# Side-chain edits in a minibinder against a bacterial multi-ubiquitin domain-containing protein

The target was a multi-ubiquitin domain-containing protein from bacteria.

Target sequence: MNPDKKLVTIIVEATPHEWPKGEISYDEVVALEVPGHSPESQTTYSVMYERGQGNKPAGSLFPDASVKVKEGMVFHVSETGQS

Starting binder sequence: SNFGEYAVIASLKMYVQLLINGKMTLKEFDKARKEFEKNAPKDDDNAQIMAKMMLKLAKKMERLYKKAAKQGLTGEAGEKKAAEMLKAKKEQKQ

The two are predicted to dock like this:
């Protein structure tokens, strides 16, 4: 029995995804929008969020960082460099 | 006047599915998002977020349609290709 299998819906570039309640990393957010992304990719992305935890709903998610997800949290993913 | 947090998620899921399945054209979606933005109360945070998400989705579909057009697919074929690209983005968590 798995009593702690809660999923929340997060929105990445206006596309809804189901994610386990907990954290999501920078690379995990990018991979939801960019199939095939890996931490070793040359392309760098800017990740920002809104409707995050607490009363400050917006911020940046930096490489090598994670953020707690919540129902309806919104992520924006933009390319900052390409090769 | 109350636009709940659940309504944001459910509405966005609905529009994404309609676009993916070709049940709503880009023109129809653009009309729907403009009407929602016009009617969304300025002091309702969830309604304002929904309006922003619909605009973001419209811009994403426009970009995907432009990609299809660069491949020579326009009109209905272009919209179908854009819908396929949107579906691929959603399916990578499948």
């Amino acid at each position: 029995m798995n009593p702690d299998k809660k999923l929340v819906t997060i929105i990445v570039e206006a596309t809804p995804h189901e994610w386990p309640k907990g954290e999501i990393s920078y690379d995990e957010v990018v991979a939801l929008e960019v199939p095939g992304h890996s931490p070793e990719s040359q392309t760098t992305y800017s990740v920002m969020y809104e409707r995050g935890q607490g009363n400050k709903p917006a911020g940046s998610l930096f490489p090598d960082a994670s953020v707690k997800v919540k129902e309806g949290m919104v992520f924006h993913v933009s390319e900052t460099g390409q090769s | 006047s109350n636009f709940g947090e659940y309504a944001v998620i459910a509405s966005l899921k609905m529009y994404v599915q309609l676009l993916i399945n070709g049940k709503m054209t880009l023109k129809e979606f653009d009309k729907a998002r403009k009407e929602f933005e016009k009617n969304a109360p300025k002091d309702d945070d969830n309604a304002q977020i929904m309006a922003k998400m619909m605009l973001k989705l419209a811009k994403k579909m426009e970009r995907l349609y432009k990609k299809a057009a660069k491949q020579g697919l326009t009109g209905e074929a272009g919209e179908k290709k854009a819908a396929e690209m949107l579906k691929a983005k959603k399916e990578q968590k499948q």

All structures and binding effects described here were predicted by computation, not measured at the bench.

## 1. K56→E

The first variant reversed the charge of K56, on binder helix 3. The starting design, which served as the reference, could not be placed reliably on the target, so the lysine's partners were unknown. K56→E seemed to diminish predicted affinity. The variant's placement was also uncertain, leaving no contacts to explain the drop, and the edit was discarded.

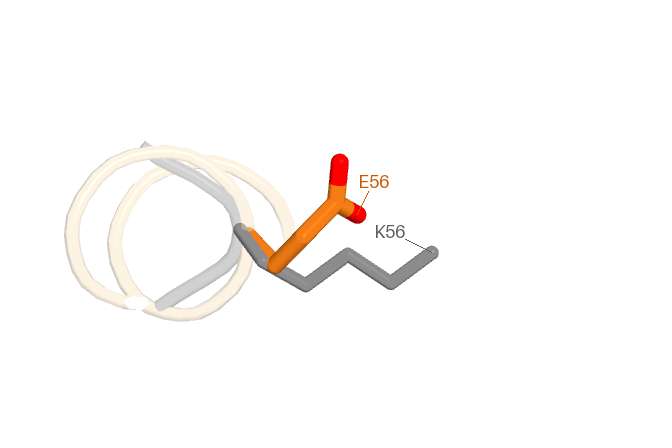
Binder edit K56→E, with the old binder laid onto the new pose, the old side chain gray and the new one orange; target residues, blue in these close-ups, are too distant to appear. The close-ups each come from a single predicted structure, whose polar contacts are dashed; some don't hold up in repeat predictions, and the text doesn't count them.

## 2. L12→A

L12, on binder helix 1 and likewise without assignable contacts, was cut back to alanine. From what the model said, L12→A likely diminished binding. No dependable pose emerged, so a loss of hydrophobic packing was only a guess. The starting design remained the reference.

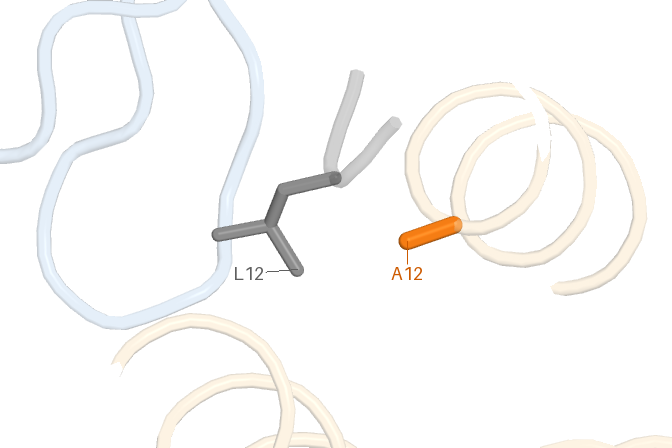
Binder edit L12→A, with the old binder laid onto the new pose and no target residue near enough to draw.

## 3. I49→L + K93→N

This variant changed I49 on binder helix 3 to leucine and K93 on helix 4 to asparagine; neither had known partners. For I49→L + K93→N, the predicted binding verdict was strongly favorable.

The binder now took up a defined pose, with L49 against target R51 and V74, and N93 against target H17 and L32. Leucine branches farther from the backbone than isoleucine and may have suited both the helix and this patch better, while the short, neutral asparagine may have fitted where lysine did not. Neither edit could be credited alone, and both entered the new reference.

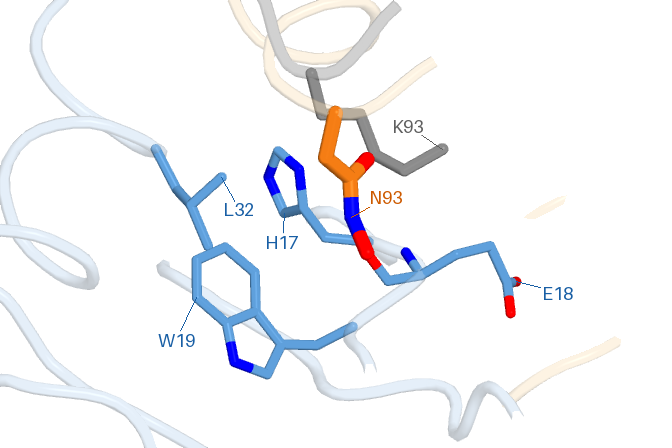
Binder edit K93→N, with target H17, E18, W19 and L32.

## 4. L49→E + Q92→V

Binder L49, which rested on target R51 and V74, became glutamate. Binder Q92, which hydrogen-bonded to the backbone of target A31 and lay against L32 and P35, became valine. Versus the reference, L49→E + Q92→V was predicted to bind far worse.

The pose was no longer well defined. Glutamate might have paired with target R51, but it also put a charge beside hydrophobic V74, and valine has no side-chain group for hydrogen bonding. Either could have done the damage, and neither was kept.

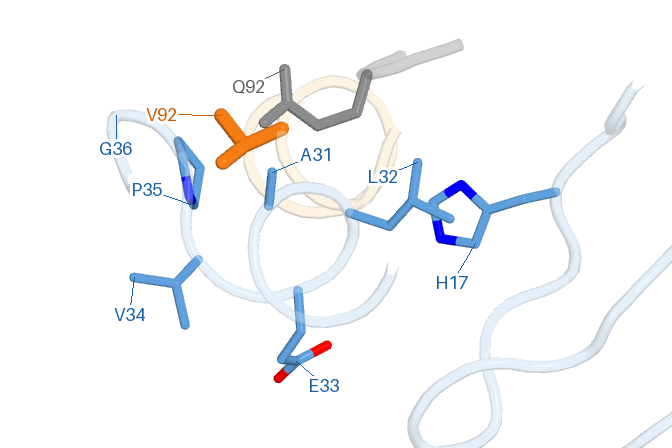
Binder edit Q92→V, with the variant laid onto the earlier pose, beside target H17, A31, L32, E33, V34, P35 and G36.

## 5. K56→N

In the reference, binder K56 lay along target E13 and A14, forming a salt bridge with E13 and a hydrogen bond to H76. Carrying K56→N, the binder was severely impaired in modelled binding and could not be docked with confidence. Asparagine lacks the charge for the salt bridge and was probably too short to reach the histidine. The lysine stayed.

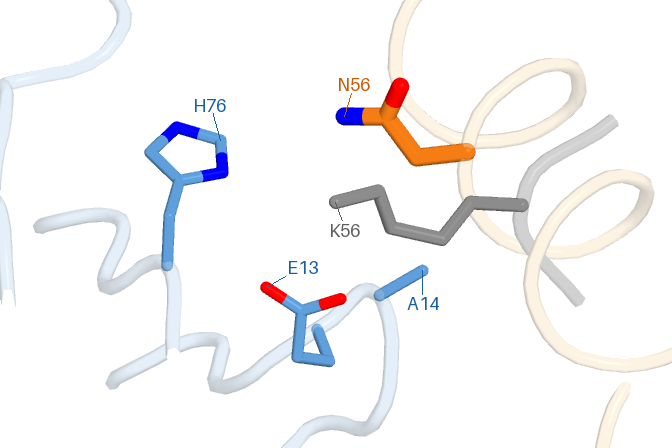
Binder edit K56→N, with target E13, A14 and H76.

## 6. K13→M + M53→R

K13, on binder helix 1, leaned on target P16 and paired with E18, while M53, on binder helix 3, covered target A14 and V74. Together, K13→M + M53→R seemed to diminish predicted affinity sharply.

No reliable pose remained. The first edit removed a charge that had a partner, and the second introduced one over a nonpolar patch. Both were plausible costs, but their shares could not be separated, and the pair was dropped.

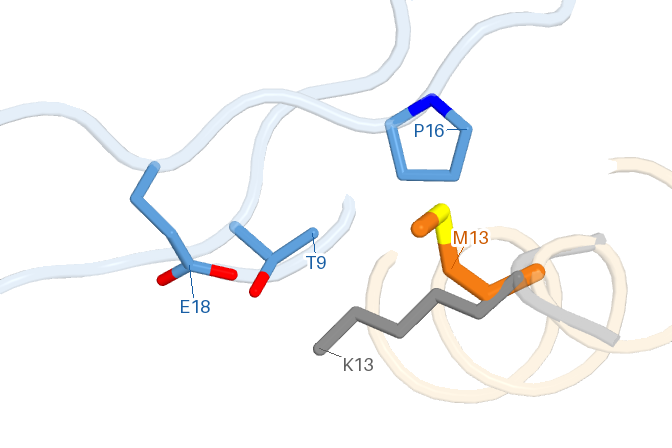
Binder edit K13→M, with the variant laid onto the earlier pose, beside target T9, P16 and E18.

## 7. L64→Y

L64, farther along binder helix 3, made no persistent contact with the target. According to the model, L64→Y likely enhanced binding.

The tyrosine made no lasting contact either. Elsewhere, binder K56 lost its packing with target A14, binder Q92 its hydrogen bond to target A31, and binder N93 its packing with target L32. The contacts therefore did not explain the gain, though an effect on the binder's own fold was possible. Y64 was carried into the reference.

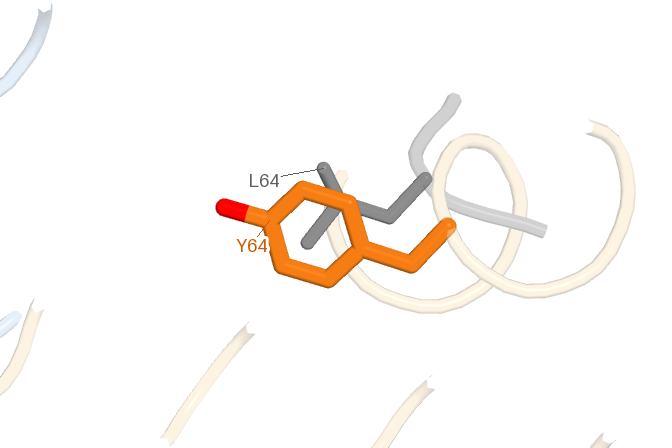
Binder edit L64→Y, with no target residue close enough to show.

## 8. L57→V

L57, on binder helix 3, only grazed target A14. For L57→V, the computed binding verdict was unfavorable. Valine grazed the same alanine, which also gained a contact with binder L12, so the interface offered no clear cause. A smaller, β-branched residue may have supported the helix or its packing within the binder less well. The reference kept leucine.

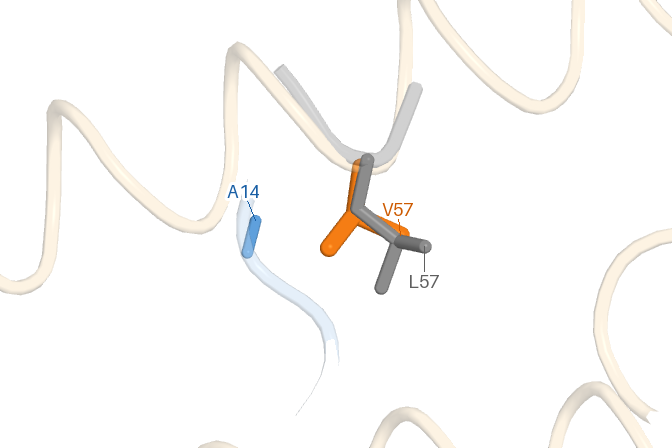
Binder edit L57→V, with target A14.

## 9. K60→D

K60, on binder helix 3, hydrogen-bonded to target T15 and the backbone of E13, and formed a salt bridge with target E33. Against the reference, K60→D was expected to bind far worse, and its placement became uncertain. Aspartate's short side chain cannot donate those hydrogen bonds and was probably repelled by the nearby glutamates. The edit was set aside.

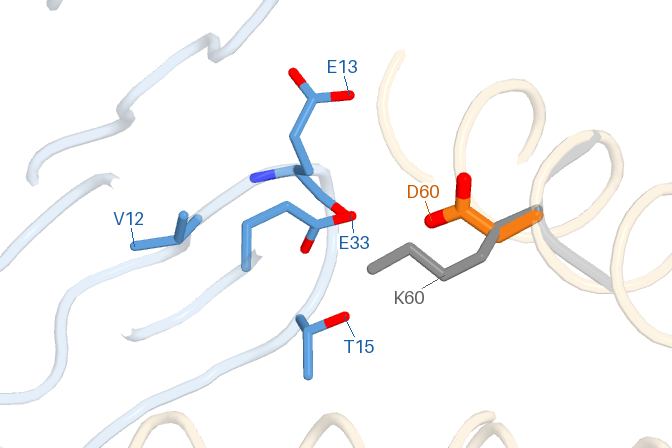
Binder edit K60→D, with the variant laid onto the earlier pose, beside target V12, E13, T15 and E33.

## 10. I9→H

I9, on binder helix 1, nestled against target T9, E71 and G72. With I9→H, the binder was greatly impaired in predicted binding relative to the reference, and the model no longer settled on a pose. A flat, polar imidazole was probably a poor substitute for an aliphatic side chain fitted close to the target's backbone at G72. Isoleucine was retained.

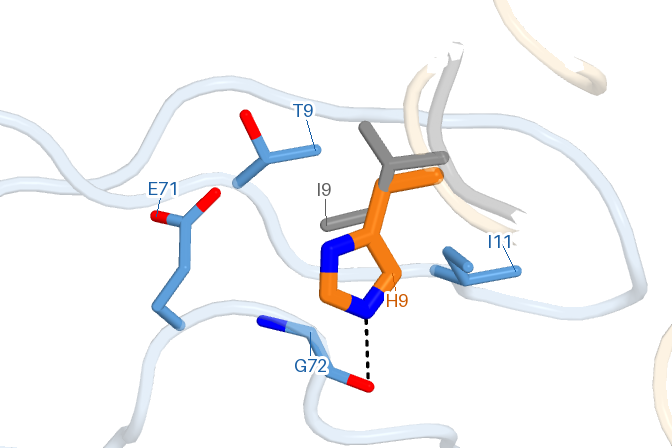
Binder edit I9→H, with target T9, I11, E71 and G72.

## 11. K52→R

K52, on binder helix 3, formed a salt bridge with target E50. K52→R seemed to enhance predicted affinity.

Arginine kept that bridge, although it came near the like charge of target R51. Binder K56 regained its contact with target A14, and binder N93 both touched target L32 and hydrogen-bonded to its backbone. The broader guanidinium group may have engaged the glutamate in a geometry that seated the rest of the binder better. This variant became the reference.

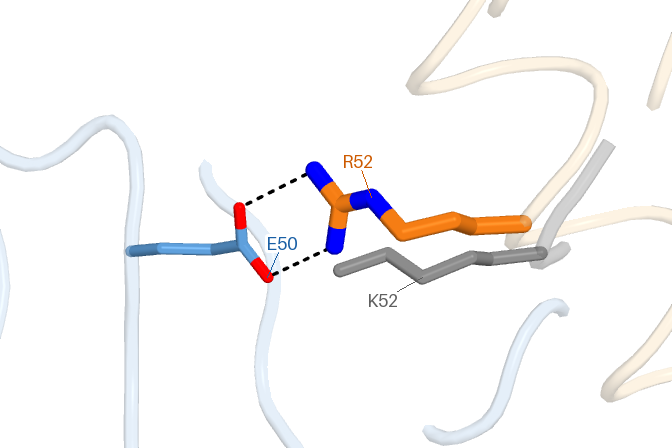
Binder edit K52→R, with target E50.

## 12. K56→S + K89→R

Binder K56, which engaged target E13, A14 and H76, became serine, and K89 on binder helix 4 became arginine. K89 had lain across target E33 and P35, holding E33 by a salt bridge and a hydrogen bond to its backbone. By the model's account, K56→S + K89→R likely diminished binding.

S56 merely brushed target E13 and A14, and R89 kept only the contact with P35. Binder K60 also lost its packing against target E13, and binder N93 its hydrogen bond to target L32. The lost salt bridges probably mattered, but the cost could not be divided between the edits. Neither was adopted.

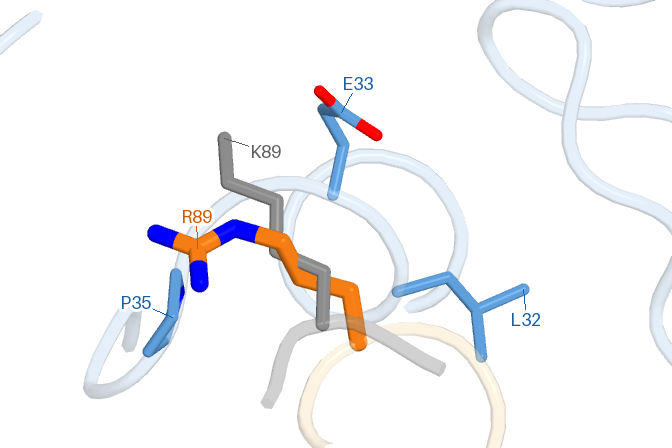
Binder edit K89→R, with target L32, E33 and P35.

## 13. K90→A

K90, on binder helix 4, donated a hydrogen bond to the backbone of target P16. For K90→A, the predicted binding verdict was about neutral. Alanine lost that bond and only skimmed target T15 and H17, and the hydrogen bond from binder N93 to target L32 also disappeared. These bonds apparently contributed little, perhaps because water could replace them. The reference was unchanged.

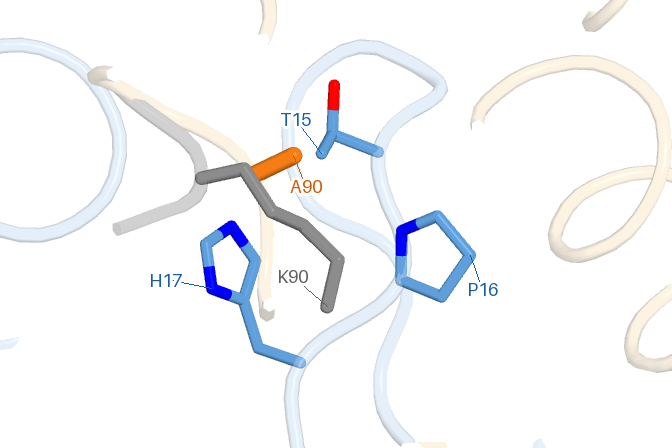
Binder edit K90→A, with target T15, P16 and H17.

## 14. R63→P

R63, on binder helix 3, made only glancing contact with target E13. Compared with the reference, R63→P was modelled to bind far worse. The binder adopted a different pose, in which the proline had no stable partner. Proline lacks the amide hydrogen that a helix needs, so distortion of helix 3 seemed a likelier cause than the lost contact. The edit was rejected.

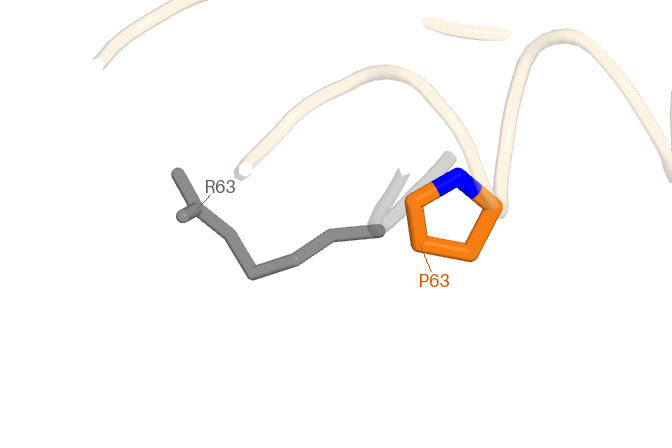
Binder edit R63→P, with the old binder laid onto the new pose and no target residue within drawing range.

## 15. V16→I + K56→R

V16, on binder helix 1 and in faint contact with target A14 and P16, became isoleucine. Binder K56, still engaging target E13, A14 and H76, became arginine. V16→I + K56→R appeared to diminish computed affinity.

I16 met target T15, and R56 preserved the salt bridge to E13 and hydrogen bond to H76 while its packing moved from A14 to H76. Binder I9 traded target E71 for I11, binder L12 reached target A14, and binder R63 paired with target E33, but binder K13 lost its bridge to target E18. The bulkier pair may have shifted the fit unfavorably despite the new contacts. Neither edit was tested alone, and neither was kept.

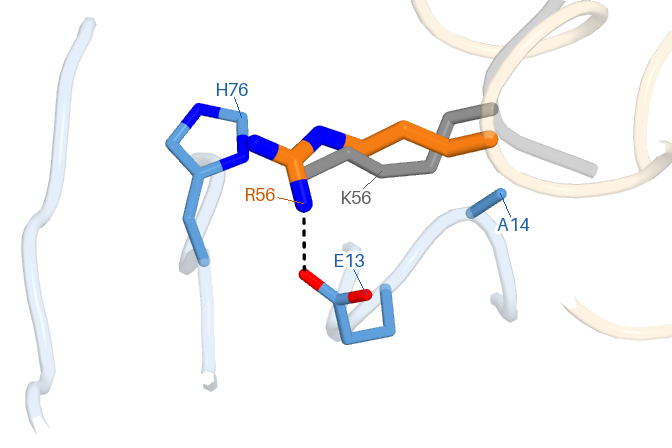
Binder edit K56→R, with target E13, A14 and H76.

## 16. L57→K

Binder L57, in marginal contact with target A14, was replaced by lysine. From what the model said, L57→K likely diminished binding by a wide margin, and no trustworthy pose remained. Taken with the valine result, this suggested that leucine filled a nonpolar space supporting the binding face, where a charge was especially costly. The edit was not retained.

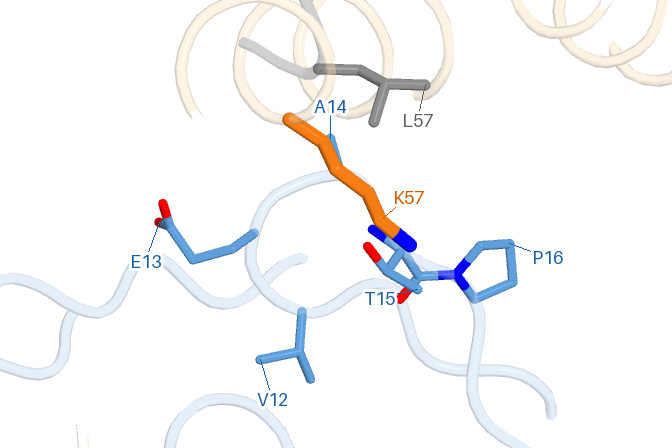
Binder edit L57→K, with the variant laid onto the earlier pose, beside target V12, E13, A14, T15 and P16.

## The final design and what the target favored

The best design was variant 11, carrying I49→L + K52→R + L64→Y + K93→N. It was predicted to bind far better than the start, with a confidently modelled interface.

Final binder sequence: SNFGEYAVIASLKMYVQLLINGKMTLKEFDKARKEFEKNAPKDDDNAQLMARMMLKLAKKMERYYKKAAKQGLTGEAGEKKAAEMLKAKKEQNQ

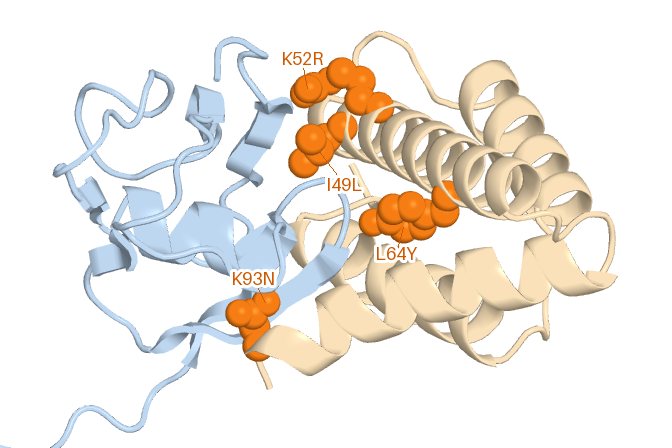
The whole final complex, with the target pale blue, the binder pale orange and the side chains that differ from the start as orange spheres.

The predictions favored nonpolar side chains on the binding faces of helices 1 and 3. Binder I9 sat against target T9, E71 and G72, binder L12 against target I11 and P16, and binder L49 and M53 around target V74. Variants that made these positions smaller, polar or charged all fared worse, although 49 and 53 were only edited alongside other positions.

Around that patch, the predictions favored long, positive side chains facing the target's glutamates: binder R52 for E50, K56 for E13, K60 and K89 for E33, and K13 for E18. Single edits supported this at 52, 56 and 60, whereas the evidence at 13 and 89 came from pairs. Arginine outperformed lysine at 52, but the variants carrying it at 56 or 89 fell behind. On helix 4, the neutral amides Q92 and N93 met target P35 and the backbone of A31 and L32, respectively, while binder K90 was dispensable.

Positions with little or no target contact also mattered, with leucine preferred at binder position 57 and tyrosine at 64. The predictions argued against short or acidic residues at 56 and 60, polar or charged ones at the nonpolar positions, and proline within helix 3.